Client: The target is ribonuclease VapC: MTAEHDGILDTSVVIALEHQDPSTLPLFPAITAVTLAELSAGPLAATDETTRANRQVRLQAVEASFDPIPLDADAARAFGRVAASLRATGRKRSARAYDALIAATAISRGLPVYTLNPDDFAGIDGLDVRTPRRPRREPED

The starting binder is: SFFDAVDRYAEAFRDDPEARRLFAELKRKVRANLDDPDRMREIVAESVEQLQAELAGTLSPGQLNNMGKHLEYDIENLIDELAAQ

Predicted complex (target, then binder):
């Protein structure tokens, strides 16, 4: 398969996956180990049983559908370039650390990142960022 | 839609004649059973199993599972659309 058909989903897309029109996503979506880590924390952070159960079901479905791309040496080397890009922009956010690792993985594999929050990836040189088209009408912020 | 998704998968595997045959058969069987939601679900499950076997040398296990989930998602949407008519 080619980069035309493959792509990395960030955590925002994965959480909203059941509401996405598949035609706006890559045919062969992947996730990173970083996204799996974020999702794995969800059930343990829940304060009620219904939320915990729903998050656990989502985590299990994600693990059954995706082979997470590891944060390997190639991704680690790409992270240096990503960090330099972000430093040059001067923007800092607590969520940018996870986004930077996802971006580094995508760059190392030559794959686009699909996200509902493209501003979270702004300023990262060499990254192909795509936003799935909205299949439902939702209030704009 | 379900049929658009199947067409896109078939095009991604245009160089695999058996996969293309399985995708075409899936569409034909679903079109023949639009009045039977349980049969449509069965057809998709059977076809996904056959496609996963055919594509195991090409796709990873997670990609195979994701394709199955995608097709199952779209058949449920089709069933819901048909029920609303």
């Amino acid at each position: 398969m080619t980069a035309e058909h493959d792509g990395i989903l960030d955590t925002s897309v994965v959480i909203a996956l059941e509401h996405q029109d598949p035609s706006t996503l890559p045919l062969f979506p992947a996730i990173t180990a970083v996204t799996l880590a974020e999702l794995s924390a969800g059930p343990l952070a829940a304060t009620d049983e219904t939320t915990r159960a729903n998050r656990q079901v989502r985590l299990q479905a994600v693990e059954a559908s995706f082979d997470p791309i590891p944060l390997d040496a190639d991704a680690a080397r790409a992270f240096g370039r990503v960090a330099a890009s972000l430093r040059a922009t001067g923007r800092k956010r607590s969520a940018r650390a996870y986004d930077a690792l996802i971006a580094a993985t995508a760059i190392s594999r030559g794959l686009p990142v699909y996200t509902l929050n493209p501003d979270d990836f702004a300023g990262i040189d060499g990254l192909d960022v795509r936003t799935p088209r909205r299949p439902r009408r939702e209030p704009e912020d | 839609s379900f049929f658009d998704a199947v067409d896109r998968y078939a095009e991604a595997f245009r160089d695999d004649p058996e996969a293309r045959r399985l995708f075409a058969e899936l569409k034909r069987k679903v079109r023949a059973n639009l009045d039977d939601p349980d049969r449509m679900r069965e057809i998709v499950a059977e076809s996904v199993e056959q496609l996963q076997a055919e594509l195991a040398g090409t796709l990873s296990p997670g990609q195979l599972n994701n394709m199955g989930k995608h097709l199952e998602y779209d058949i449920e949407n089709l069933i819901d659309e048909l029920a609303a008519q």

Consultant: Every structure and effect here comes from computation, with no experimental confirmation.

Client: State how Y9F alters the binder's interaction with the target.

Consultant: The predicted interaction is essentially unaltered. In the binder's first helix, either ring rests against the target's Leu27 and Phe28, so the hydroxyl seems dispensable here. Binder Asn65 gains a hydrogen bond to target Ser65, but we keep Tyr9.

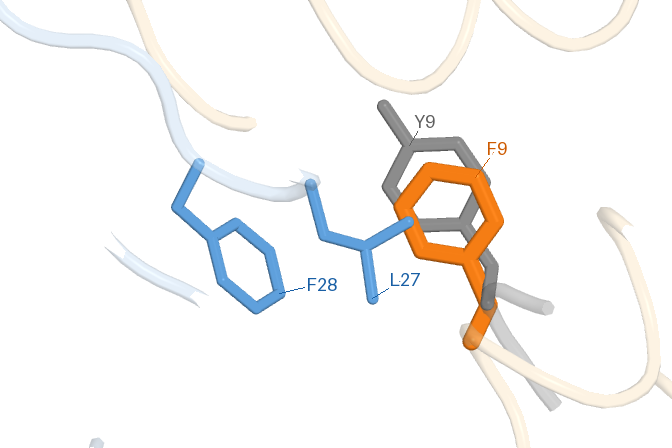
Y9F beside target Leu27 and Phe28, with the old side chain gray, the new one orange and target residues blue. Dashes in these pictures mark polar contacts in a single prediction; only those that persist from model to model count as bonds in the text.

Client: Would swapping the baseline for Y9H improve our hit?

Consultant: No, it's a predicted setback, and the binder can't be placed reliably. Histidine is smaller and more polar than tyrosine or phenylalanine, probably a poorer partner for the target's greasy Leu27 and Phe28.

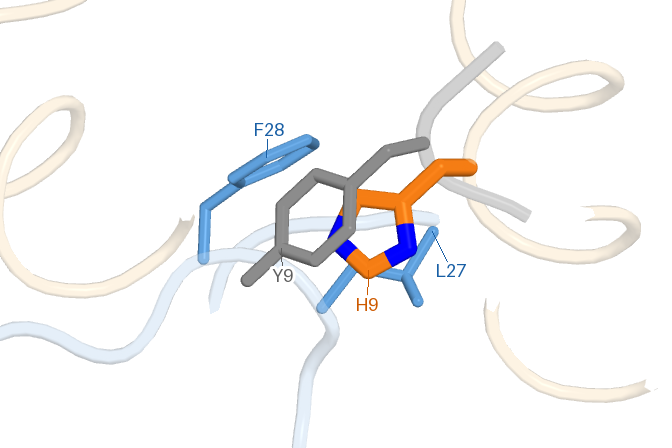
Y9H with target Leu27 and Phe28.

Client: How's binding affected by N65R?

Consultant: It isn't, really, in the predictions. Asn65, in the binder's fourth helix, hydrogen-bonds to the backbone of target Ala64, whereas arginine only grazes Ala64 and Ser65. That bond looks expendable, though the baseline stays.

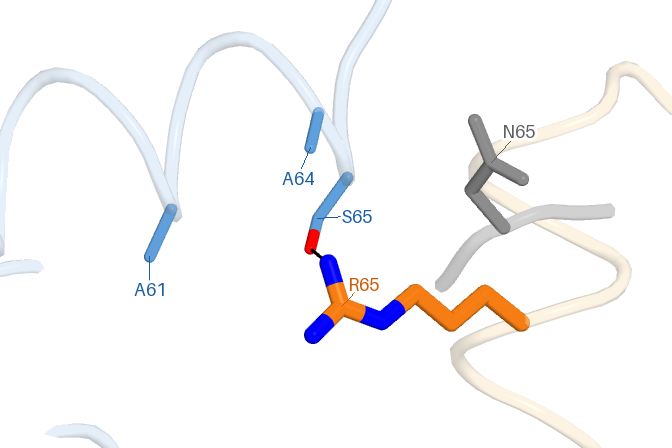
N65R with target Ala61, Ala64 and Ser65.

Client: Does Q63F strengthen or weaken the complex?

Consultant: It's predicted to weaken it greatly. Gln63, also in helix four, only brushes target Phe28 and Ser65, yet phenylalanine leaves the binding arrangement uncertain. Perhaps a rigid ring doesn't fit there.

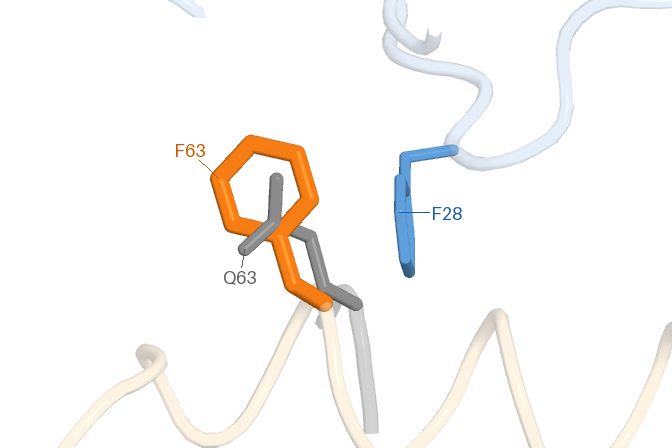
Q63F with target Phe28.

Client: Does R8W weaken binding?

Consultant: Yes, sharply, by prediction. The binder's Arg8 lies against target Leu27 from helix one, and with tryptophan no dependable placement emerges. The broad ring may be too bulky where a flexible chain fits.

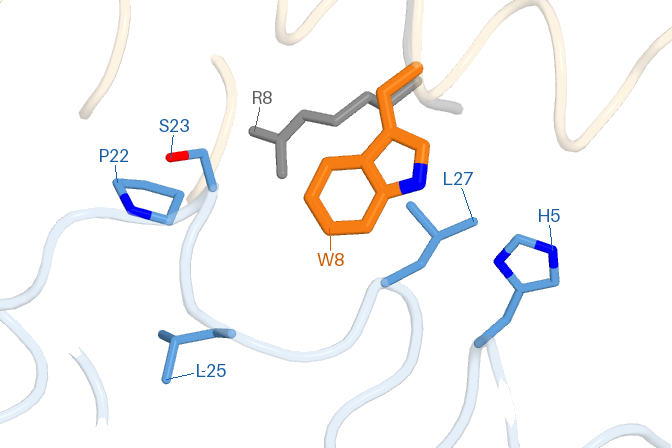
R8W with target His5, Leu25 and Leu27.

Client: What does R8L do to the interaction?

Consultant: The computed interaction is about the same. The binder shifts, and leucine only skims target His5 and Leu27. Arginine's charge therefore seems inessential, but with nothing gained, Arg8 remains.

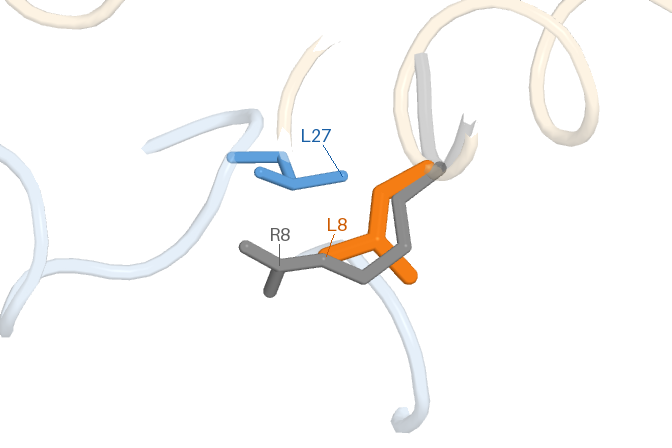
R8L near target Leu27, with the old binder overlaid on the new pose.

Client: Would Y73F be an improvement on the baseline?

Consultant: No, it's a lateral change in the predictions. Tyr73, in helix four, sits against target Pro22, and phenylalanine holds that contact while adding Asp21. The ring seems to matter more than the hydroxyl. We keep tyrosine.

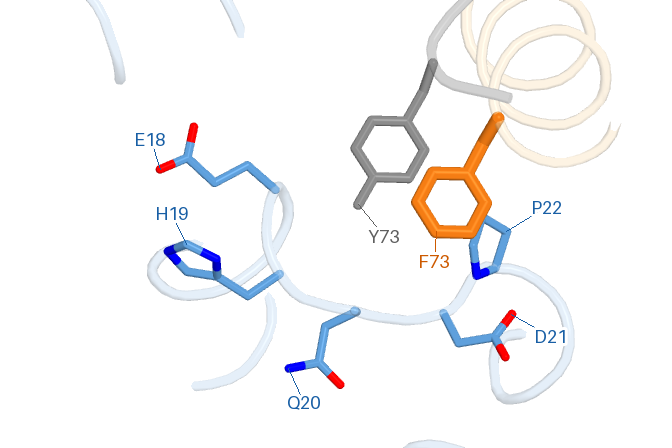
Y73F with target Asp21 and Pro22.

Client: How's binding affected by E54K?

Consultant: Positively, according to the predictions, so this becomes the baseline. Neither residue at this position in the binder's third helix touches the target consistently, so contacts don't explain the gain. Reversing the charge might act at a distance or within the binder.

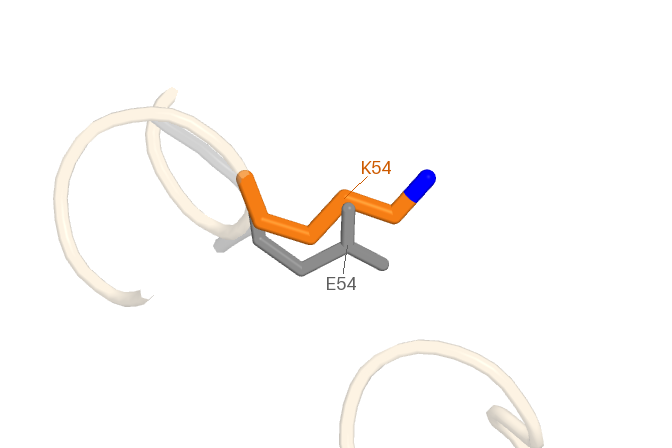
E54K, with no target residue near enough to draw.

Client: Does R8Y strengthen or weaken the new baseline's complex?

Consultant: It weakens the modelled complex severely. Arginine's contact with target Leu27 gives way to an uncertain placement, as with tryptophan. That reinforces the suspicion that large rings don't suit this spot.

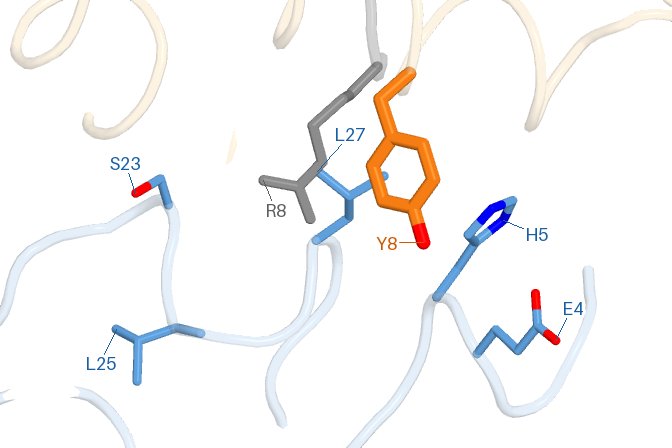
R8Y with target His5, Leu25 and Leu27.

Client: Does S60K weaken binding?

Consultant: No, it's predicted to strengthen it greatly, and we carry it forward with E54K. Ser60, in the loop before helix four, initially hydrogen-bonded to target Asp67 but has no steady contact in the baseline. Lysine lies against Asp67, where its length and positive charge plausibly suit the acid. The binder also shifts, and its Lys69 gains a salt bridge with target Glu18, so the benefit may be distributed.

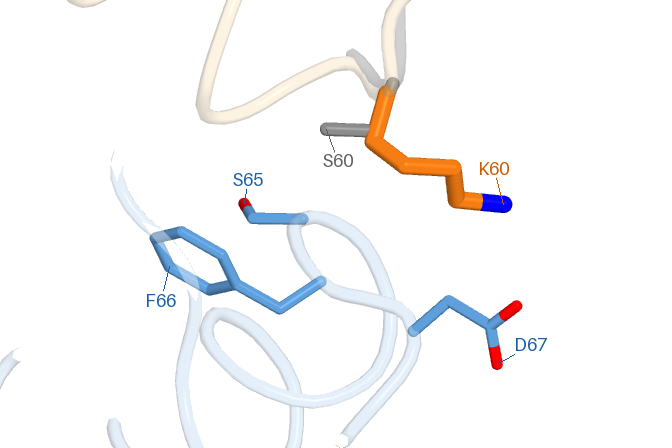
S60K with target Ser65, Phe66 and Asp67, the old binder overlaid on the new pose.

Client: State how R8Q alters the interaction.

Consultant: The predicted interaction is diminished. Glutamine only grazes target His5 and Leu27, and binder Ala12 loses its contact with His5. Leucine's touch was equally light yet tolerated on the earlier baseline, so this position may prefer a chain with more hydrocarbon.

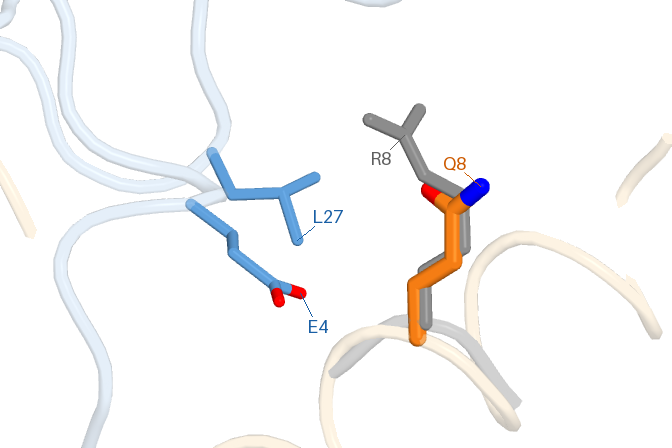
R8Q with target Glu4 and Leu27.

Client: Would swapping in Y73L improve our hit?

Consultant: No, it's a major predicted setback. The binder's Tyr73 now spans target Asp21, Pro22 and Pro135, while leucine retains only Pro22. The binder shifts, and its Pro61 and Gly62 lose target Ser65 while its Gln63 loses Phe28. New hydrogen bonds to target Ala64, Ser65 and Asp67 evidently don't compensate.

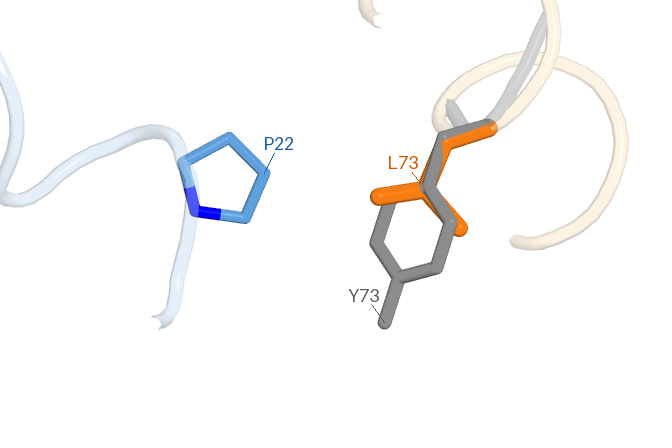
Y73L with target Pro22, the old binder overlaid on the new pose.

Client: How's binding affected by Y73M?

Consultant: Very negatively, in the predictions. Methionine also keeps only target Pro22. Binder Gln63 loses target Pro29, and the bridge from Lys69 to Glu18 disappears. Since phenylalanine was tolerated earlier, I infer that these prolines favor a flat aromatic face over greasiness alone.

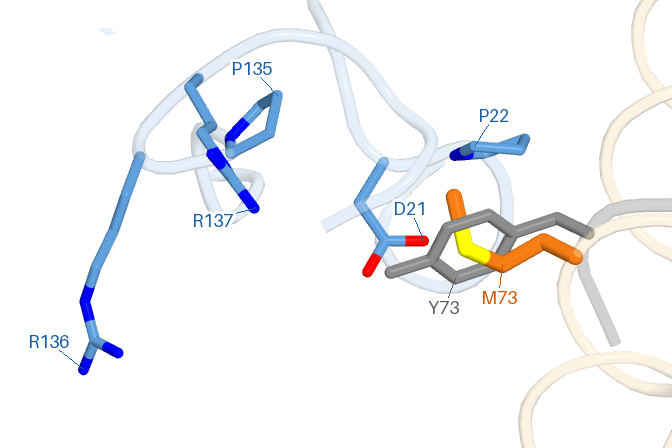
Y73M with target Asp21, Pro22, Pro135, Arg136 and Arg137.

Client: Does L59V strengthen or weaken the complex?

Consultant: It's expected to weaken it substantially. Leu59 reaches from the binder's loop to target Phe28, while the shorter valine merely brushes Ala3. Binder Phe13 and Lys60 gain target Ala3 and Phe66, respectively, but Ala12 loses His5, and Pro61 and Gly62 lose Ser65. Leucine's reach probably helps seat the loop.

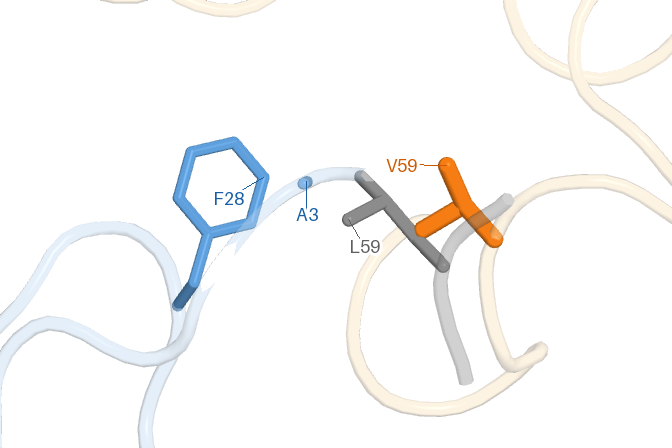
L59V with target Ala3 and Phe28.

Client: Does K27V weaken binding?

Consultant: Yes, the predicted loss is large. Neither residue in the binder's second helix makes steady target contact. Yet binder Arg8 loses target Leu27, and Tyr9 and Phe13 lose Phe28, while binder Met67 picks up both and Lys69 meets Pro22. Valine is a poor helix former, so it may disturb how helix one is presented.

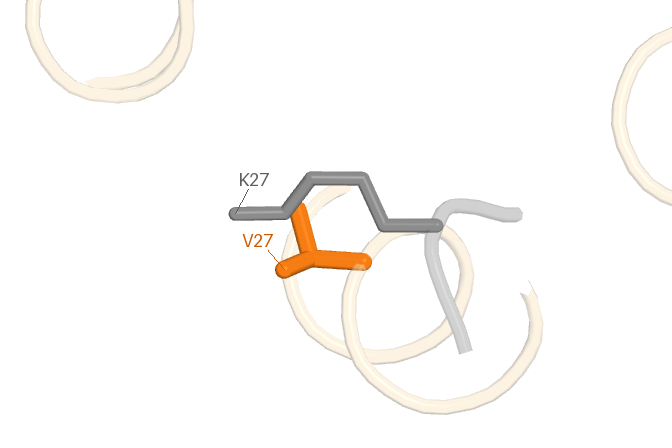
K27V, with no target residue close enough to show.

Client: What does H70S do to the interaction?

Consultant: The computed interaction is greatly diminished. His70, in helix four, covers target Pro22 and Ser23, while serine scarcely reaches Pro22. Binder Lys69 also loses its bridge to target Glu18. Serine is probably too small to fill the ring's space.

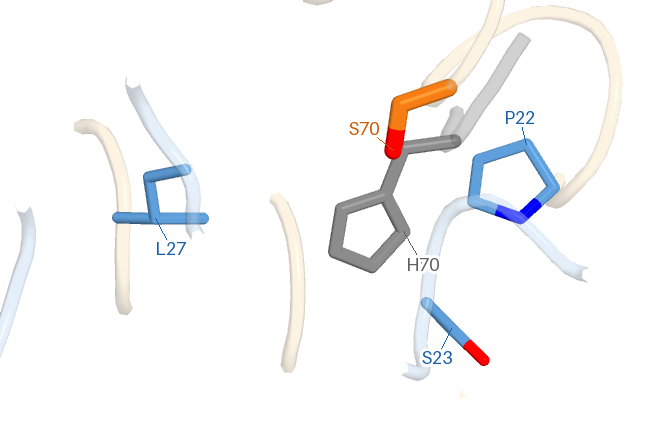
H70S with target Pro22, Ser23 and Leu27.

Client: Would trading the baseline for N66Q help?

Consultant: Yes, it's a predicted improvement, and we keep it. Asn66, in helix four, hydrogen-bonds to the backbone of target Pro26 and touches Pro29. Glutamine bonds to the backbone of Pro22 instead, keeps Pro29 and adds Leu25, while binder Lys69 gains contact with Pro22. The extra methylene seems to give the same amide better reach.

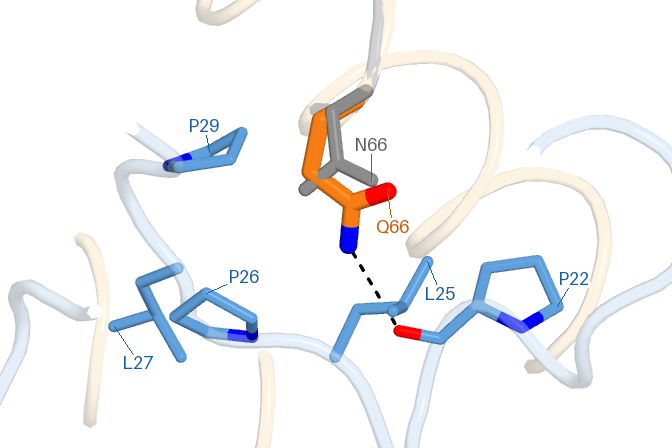
N66Q with target Pro22, Leu25, Pro26 and Pro29.

Client: How's binding affected by G62T?

Consultant: Predicted binding suffers heavily. Gly62, early in helix four, shares a backbone hydrogen bond with target Ser65. Threonine preserves it and adds contact with Ser65 and Phe66, but binder Tyr9 and Gln63 lose their bonds to the backbones of target Leu27 and Pro29. The added bulk may prop the surfaces apart.

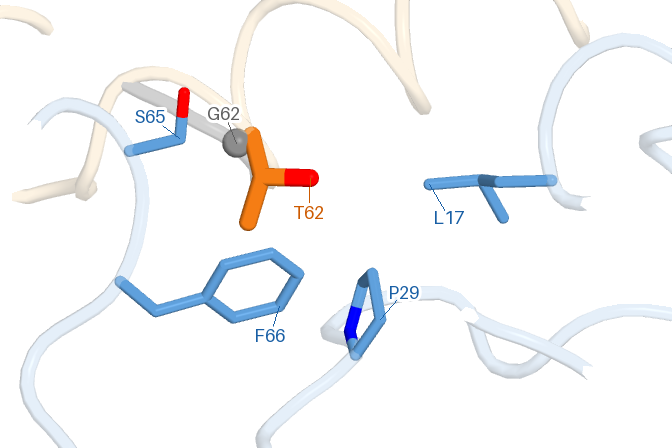
G62T with target Pro29, Ser65 and Phe66.

Client: Which design comes out best overall?

Consultant: E54K+S60K+N66Q, predicted to bind far better than the start, with a confidently modelled interface: SFFDAVDRYAEAFRDDPEARRLFAELKRKVRANLDDPDRMREIVAESVEQLQAKLAGTLKPGQLNQMGKHLEYDIENLIDELAAQ

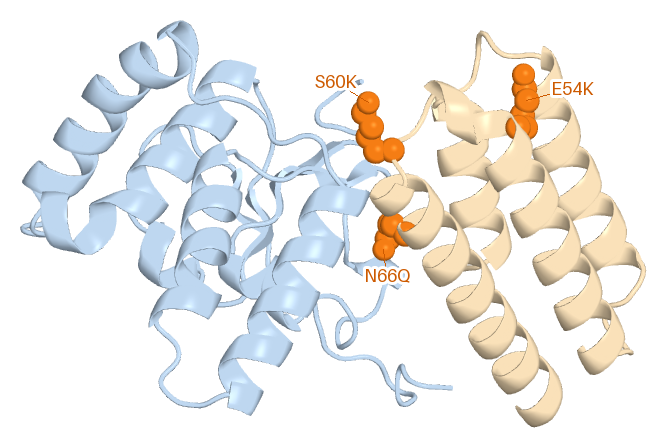
The final complex, with the target pale blue, the binder pale orange and side chains that differ from the start as orange spheres.

Client: What does this target want from a binder?

Consultant: The predictions favor hydrophobic cover for target Leu27 and Phe28, supplied by binder Tyr9, Ala12, Phe13 and Leu59, with arginine or leucine at binder position 8. Around target Pro22, they favor an aromatic ring at binder position 73, histidine at 70 and glutamine at 66.

Between those patches, they favor the binder's Lys60 forming a salt bridge with target Asp67, its Gly62 close against Ser65, and its Gln63 bonding to the backbone of Pro29. Away from the interface, binder Lys54 and Lys27 are preferred, for less certain reasons.

On the binder, they argue against large rings or glutamine at 8, histidine at 9, phenylalanine at 63, threonine at 62, valine at 27 or 59, serine at 70, and leucine or methionine at 73. New contacts alone don't ensure a predicted gain, especially when established ones are lost.